Researcher: The target is a bacterial (deoxy)nucleoside triphosphate pyrophosphohydrolase, with this sequence: MEALMGVVLCQDSIKEKKQIFATERGYGEFKGQWEFPGGKIEEGETPQQALVREIREELEASIRVGDLIDTIEYDYPTFHLSMDCFWAKIISGKIVLKEAESAKWLIRDELDSIQWLPADESLIEKIGAALQFAWKDGE

The starting minibinder is: GDEALVDALIDQFNRRMAEGMPEIRQGPTLEGRLAQRRSLFLSGLAKLLKEIEDKSEEVKRELHRRIKRILDGFRAEIRAEEAAQ

Folding the sequences together gives this model.
């Protein structure tokens, strides 16, 4: 069992469309595929604390973590992935990519313009529906 | 007609919500139950969007309008349950 945390950073664009933030892997088996930032929970952390730490480390940004979107369960050949994915918003800092190869802010119509990690595909459908209906998380 | 199609899609959405609720009600915490309700609702919306991809713009507009009202009601229910804890 690999237990991970992920975060879907959401912001309003100038044209009032909501955007989400995705990062591209630069190496490994899934090089060139896209995912959400996040990582593992360290001893003594809540999920929210882990995500705040990971985003500060990976992106040099401070976030407010919102509601859980879903828990992704995915079977890889050698282990089972369980990933809790949360909505979040940046409250301060400018994004600096410390690890990812590249990154994009995507509106709903752009979600199918990149190749997502296989484990994330079901989450993308839920995110797309949320963006279509202007889902207001954490309000 | 188009109205009958939208009615059928909304009925199916409502049946999916009802089918998922019994397991959710067994959840041990309010926070967990509400999270599962949100997830079930989003899953149902995603299915509806796929089901109307090839339908007319009139069907899509009518479904969007109906779903917006349902979403507003759902949000009100969630807020009420949070306030009642």
């Amino acid at each position: 069992m690999e237990a991970l945390m992920g975060v879907v950073l959401c912001q309003d664009s100038i044209k009032e469309k909501k955007q989400i933030f995705a990062t591209e892997r630069g190496y490994g088996e899934f090089k060139g595929q896209w995912e959400f930032p996040g990582g593992k929970i360290e001893e003594g952390e809540t999920p929210q604390q882990a995500l705040v730490r990971e985003i500060r480390e990976e992106l040099e940004a401070s976030i407010r973590v919102g509601d859980l979107i879903d828990t992704i369960e995915y079977d890889y050949p050698t282990f089972h992935l369980s990933m809790d994915c949360f909505w979040a918003k940046i409250i301060s800092g400018k994004i600096v990519l410390k690890e990812a190869e590249s990154a994009k802010w995507l509106i709903r119509d752009e979600l199918d313009s990149i190749q997502w990690l296989p484990a994330d595909e079901s989450l993308i459908e839920k995110i797309g529906a949320a963006l279509q209906f202007a889902w207001k998380d954490g309000e | 007609g188009d109205e009958a199609l939208v009615d059928a899609l909304i009925d199916q959405f409502n049946r999916r919500m009802a089918e998922g609720m019994p397991e959710i009600r067994q959840g041990p915490t309010l926070e967990g139950r509400l999270a599962q309700r949100r997830s079930l609702f989003l899953s149902g919306l995603a299915k509806l969007l796929k089901e109307i991809e090839d339908k007319s713009e009139e069907v899509k507009r009518e479904l969007h309008r109906r779903i917006k009202r349902i979403l507003d009601g759902f949000r009100a229910e969630i807020r009420a349950e949070e306030a009642a804890q």

Modeller: Every structure and binding effect here is a computed prediction, with no measurement behind it.

Researcher: What happens with tyrosine in place of the binder's Arg38?

Modeller: That candidate ranks far worse. Arg38, on the binder's second helix, lies against the target's Asp67 and Trp135 and forms a salt bridge with the aspartate. Tyrosine is uncharged and less flexible, which may be why no reliable complex emerges.

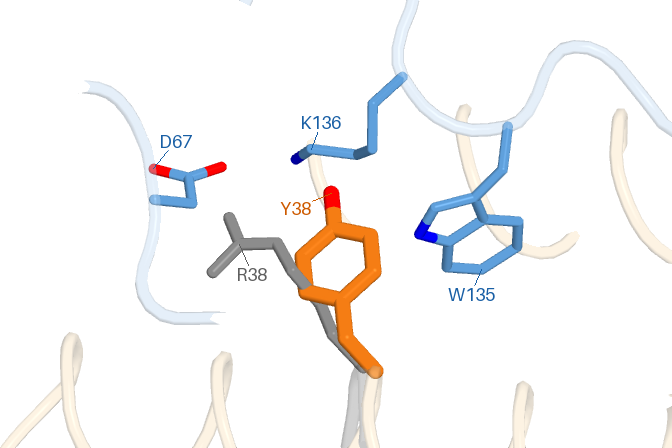
Tyrosine in place of Arg38 near target Asp67, Trp135 and Lys136, with the old side chain gray, the new one orange and target residues blue. These views use one predicted model apiece and draw its polar contacts as dashes; the text follows the consensus of the predictions, so the two can differ.

Researcher: On the third helix, what about isoleucine in place of His64, glutamine in place of Lys68 and valine in place of Leu71?

Modeller: The modelled interaction gets stronger, making this the incumbent. Lys68 only grazes the target's Phe133, whereas glutamine rests against it and hydrogen-bonds to its backbone. Ile64 keeps the histidine's contact with Phe133 but loses Gln132, and Val71 adds Phe133 to the leucine's contact with Trp135. The binder's Arg75 also shifts its backbone hydrogen bond from target Ala134 to Lys136. A closer fit around Phe133 may help, though no single mutation can be credited.

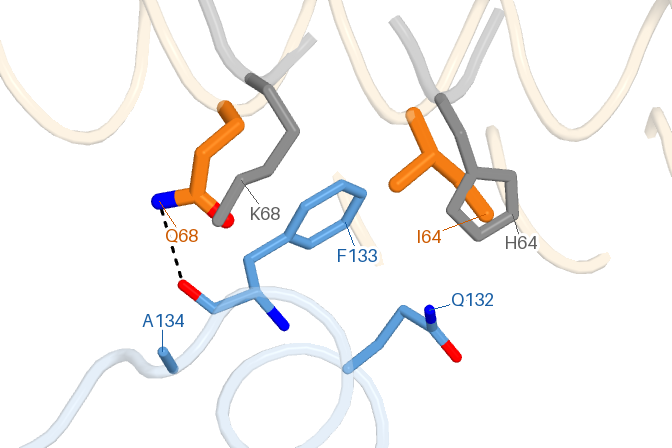
Isoleucine in place of His64 and glutamine in place of Lys68, with target Gln132, Phe133 and Ala134.

Researcher: And valine in place of that new Gln68?

Modeller: It is a far poorer predicted binder, with no dependable pose. Valine's short hydrocarbon side chain cannot hydrogen-bond to the backbone of target Phe133, which suggests that glutamine's amide matters. Gln68 stays.

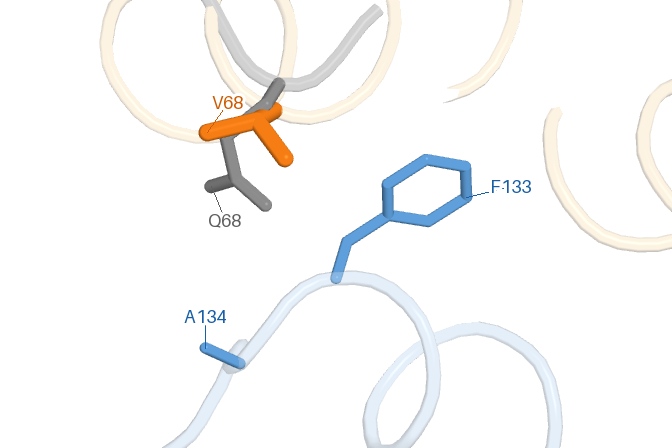
Valine in place of Gln68, laid onto the earlier design's pose, with target Phe133 and Ala134.

Researcher: How does methionine in place of the binder's Ile67 fare?

Modeller: It is superior by the score and joins the incumbent. Both residues touch the target's Phe133 from the third helix, so the contacts alone don't explain the gain. The flexible, unbranched methionine may settle more comfortably against the ring.

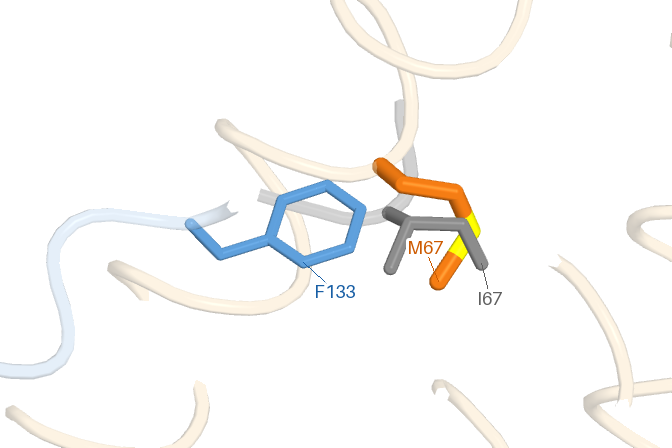
Methionine in place of Ile67, beside target Phe133.

Researcher: What does leucine in place of Gly27 do?

Modeller: The ranking hardly moves, and glycine remains. This position sits in a binder loop, where neither residue makes lasting contact with the target.

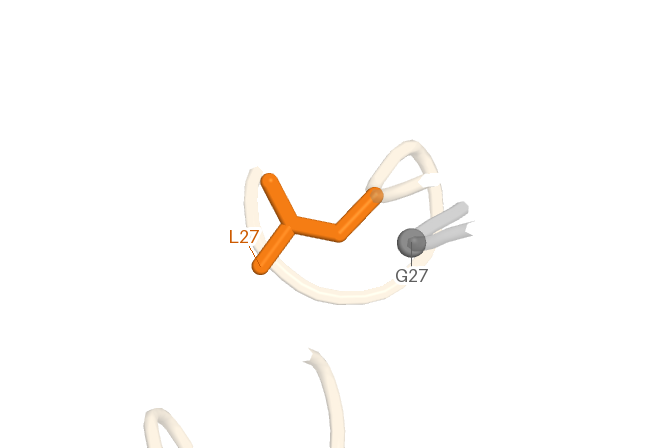
Leucine in place of Gly27, with no target residue close enough to draw.

Researcher: Suppose we put isoleucine in place of Arg38.

Modeller: The calculation strongly disfavors it and yields no trustworthy pose. Isoleucine could in principle pack against the target's Trp135, but it lacks arginine's reach and its charge for Asp67. Hydrophobicity alone seems insufficient here.

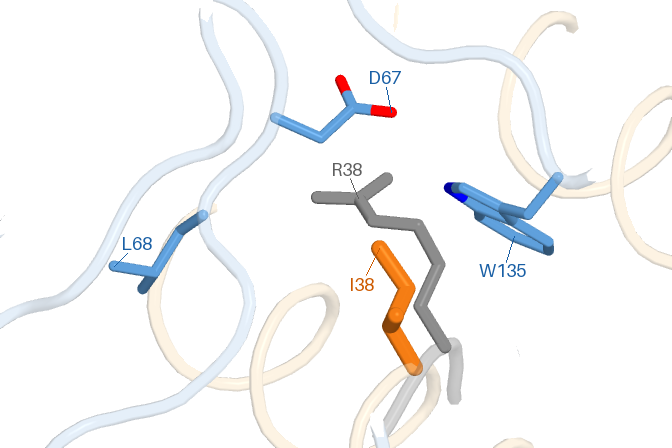
Isoleucine in place of Arg38, with target Asp67, Leu68 and Trp135.

Researcher: What about valine in place of Arg75, on the third helix?

Modeller: It ranks about level with the incumbent and is not adopted. Arginine lies against the target's Trp135 and Lys136 and hydrogen-bonds to the lysine's backbone. Valine retains only the tryptophan contact, so arginine's extra interactions apparently bring little net benefit.

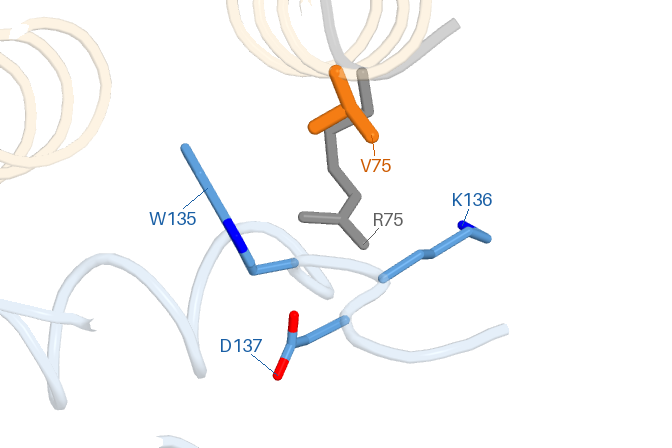
Valine in place of Arg75, with target Trp135, Lys136 and Asp137.

Researcher: Take asparagine in place of Arg38, methionine in place of Leu45 and leucine in place of Ala46, all on the second helix.

Modeller: That candidate is far inferior by the score. In the incumbent, Leu45 touches the target's Phe133 and Trp135, and Ala46 sits against Glu125. With no credible pose, the new contacts are unknown. Losing Arg38 could be enough, given the earlier replacements, but the other mutations may contribute.

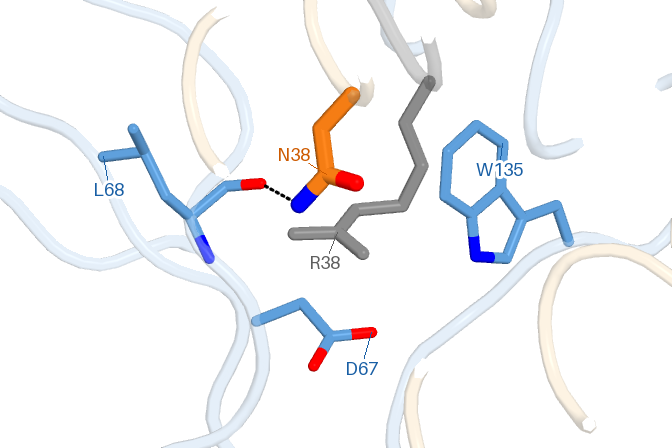
Asparagine in place of Arg38, with target Asp67, Leu68 and Trp135.

Researcher: And arginine in place of Lys50, further along that helix?

Modeller: The modelled interaction is essentially unchanged, so lysine stays. Each forms a salt bridge with the target's Glu125, and either long, positive side chain appears to serve.

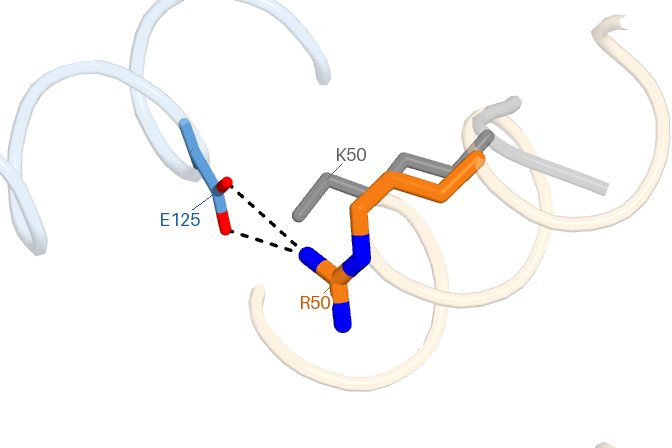
Arginine in place of Lys50, beside target Glu125.

Researcher: What comes of methionine in place of Arg38, aspartate in place of Ser43 and histidine in place of Phe74?

Modeller: Together they rank far worse, and the binder finds no convincing placement. Methionine is long but has no charge to offer the target's Asp67. Aspartate adds a charge where Ser43 merely brushes target Lys126, and histidine puts a more polar ring where Phe74 meets Trp135. Their separate effects cannot be untangled.

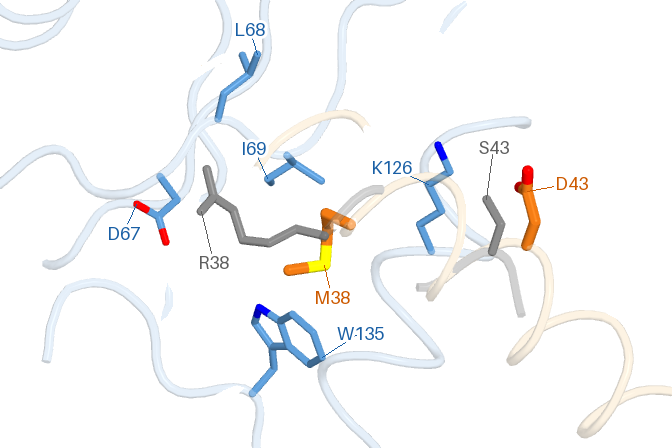
Methionine in place of Arg38 and aspartate in place of Ser43, laid onto the earlier design's pose, with target Asp67, Leu68, Ile69, Lys126 and Trp135.

Researcher: How about asparagine in place of Gln68, tryptophan in place of Arg79 and asparagine in place of Glu82, on the third helix?

Modeller: This is a poorer predicted binder. Asn68 still touches the target's Phe133 but loses the backbone hydrogen bond, plausibly because it is a carbon shorter. Arg79 hardly reaches target Glu139, and Glu82 sits near the like-charged Asp67; neither replacement makes steady contact. The binder's Arg75 also slips off Trp135. The missing hydrogen bond is a reasonable suspect, as with valine, but it isn't isolated.

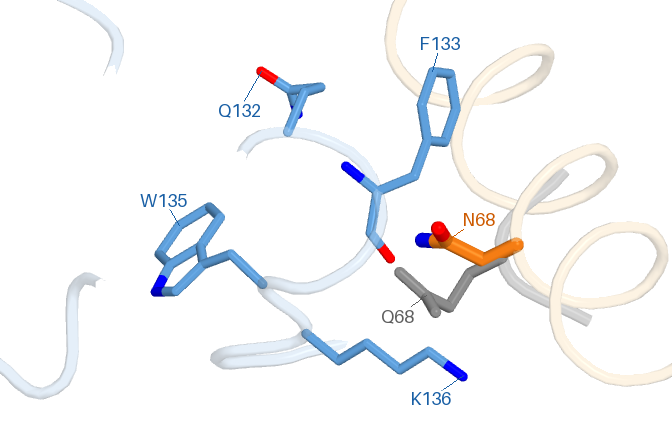
Asparagine in place of Gln68, with target Gln132, Phe133, Trp135 and Lys136.

Researcher: Consider phenylalanine in place of Leu42, asparagine in place of Val71 and lysine in place of Glu82.

Modeller: The modelled interaction gets much weaker, despite several new contacts. Phe42 adds the target's Ala129 to leucine's partners, Lys126, Ala130 and Trp135. Lys82 turns a like-charge encounter with Asp67 into a salt bridge, and the binder's Ala35 reaches target Leu68. Asn71 hydrogen-bonds to the Phe133 backbone, but Gln68 stops doing so. Both position 71 and the binder's Phe41 lose touch with Trp135, so disturbed packing there may outweigh the gains.

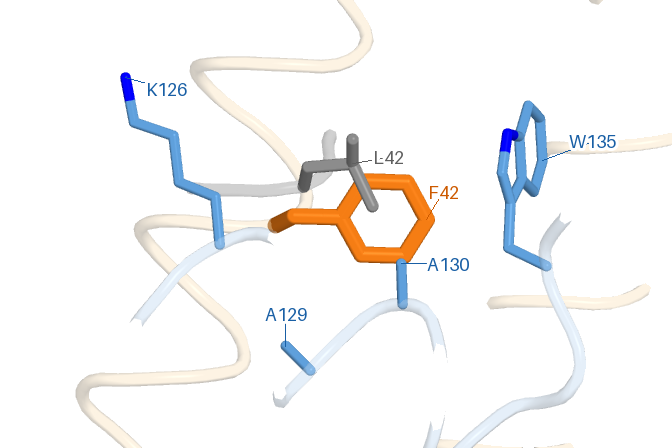
Phenylalanine in place of Leu42, with target Lys126, Ala129, Ala130 and Trp135.

Researcher: What does methionine in place of Leu45 do alone?

Modeller: It is disfavored by the calculation. Methionine keeps leucine's contacts with the target's Phe133 and Trp135 and adds Ala129, so lost contacts don't account for the result. Leucine's branched shape may simply fit better.

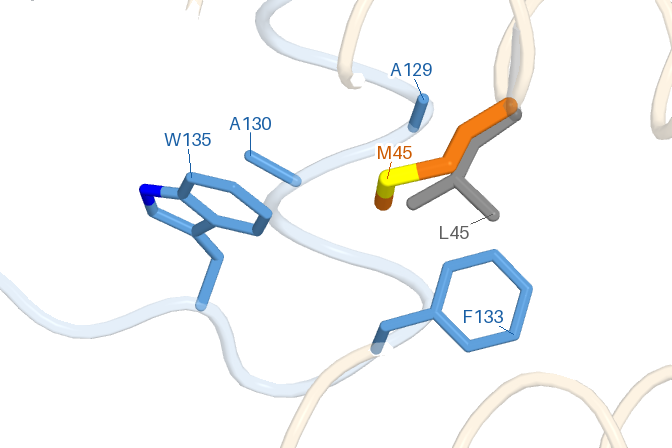
Methionine in place of Leu45, with target Ala129, Ala130, Phe133 and Trp135.

Researcher: And phenylalanine in place of Leu42, leucine in place of Ala46 and phenylalanine in place of Lys50?

Modeller: That combination ranks far worse, leaving the pose uncertain. All add bulk facing the target helix that carries Glu125 and Lys126, and Phe50 cannot form lysine's salt bridge with Glu125. Crowding and lost charge pairing are both plausible causes.

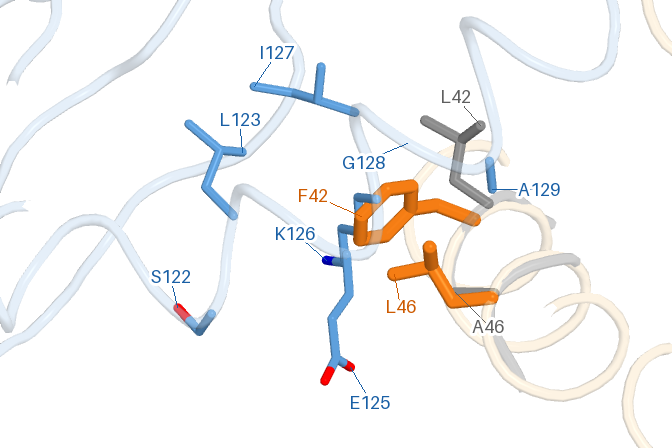
Phenylalanine in place of Leu42 and leucine in place of Ala46, laid onto the earlier design's pose, with target residues including Glu125, Lys126 and Ala129.

Researcher: What about phenylalanine in place of Leu42 by itself?

Modeller: It is far inferior by the score. The ring again adds target Ala129 to leucine's contacts, and the binder's Arg79 gains a salt bridge with Asp137, but the neighboring Phe41 again loses Trp135. The larger side chain probably disrupts the fit around the tryptophan, and could by itself account for both combinations containing it.

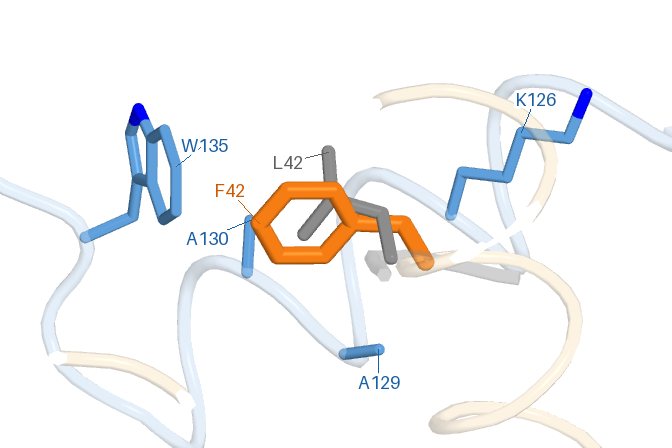
Phenylalanine in place of Leu42 as a lone mutation, with target Lys126, Ala129, Ala130 and Trp135.

Researcher: How does glutamine in place of Arg75 fare?

Modeller: It is a far better predicted binder and becomes the incumbent. Like arginine, it touches the target's Trp135 and Lys136 and hydrogen-bonds to the lysine's backbone, so the contacts leave the gain unexplained. Perhaps it helps to keep that bond without a positive charge beside Lys136. Valine, which sheds both charge and bond, only breaks even.

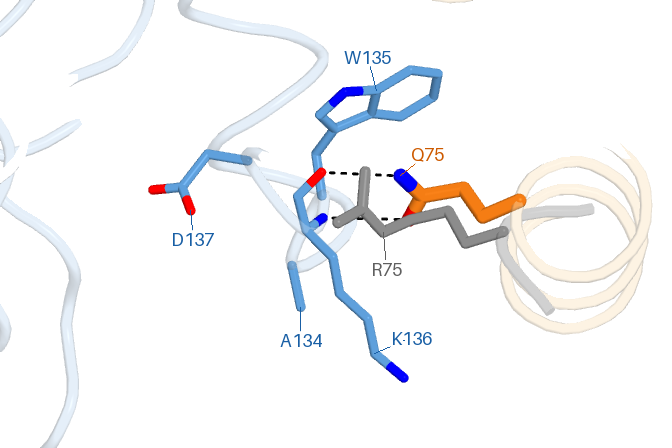
Glutamine in place of Arg75, with target Ala134, Trp135, Lys136 and Asp137.

Researcher: Which design is best overall?

Modeller: That one, which ranks far better than the start and has a confidently predicted interface. It carries Ile64, Met67, Gln68, Val71 and Gln75, all on the third helix: GDEALVDALIDQFNRRMAEGMPEIRQGPTLEGRLAQRRSLFLSGLAKLLKEIEDKSEEVKRELIRRMQRIVDGFQAEIRAEEAAQ

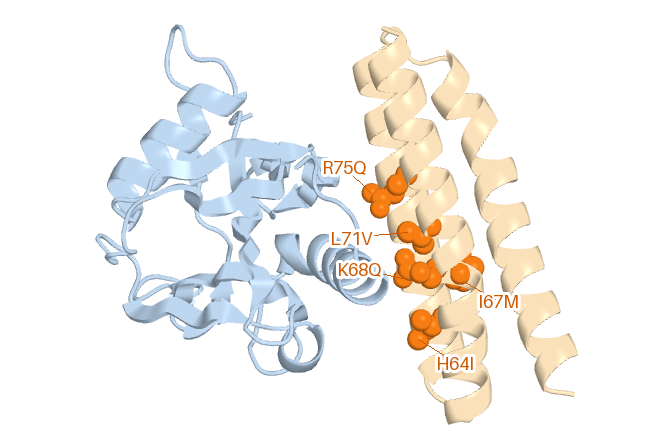
The final complex, with the target pale blue, the binder pale orange and side chains that differ from the start as orange spheres.

Researcher: What does this target want from a binder?

Modeller: The predictions favor close hydrophobic packing around its Phe133 and Trp135. The binder's Leu45, Leu49, Ile64, Met67 and Val71 gather around the phenylalanine, while Phe41, Leu42, Val71 and Phe74 meet the tryptophan. Glutamines at binder positions 68 and 75 suit the backbone of target Phe133 and Lys136.

They also favor lysine or arginine at binder position 50, facing target Glu125, and arginine at 38. In the final model Arg38 still packs against Asp67 and Trp135, though Arg79 supplies the salt bridge to Asp67, so shape may matter alongside charge. The binder's Ser39 hydrogen-bonds to target Asp70 and Lys126, but no candidate varies it.

The calculations argue against replacing Arg38, shortening Gln68, or putting phenylalanine at 42 or methionine at 45. Extra contacts alone do not make a better predicted binder.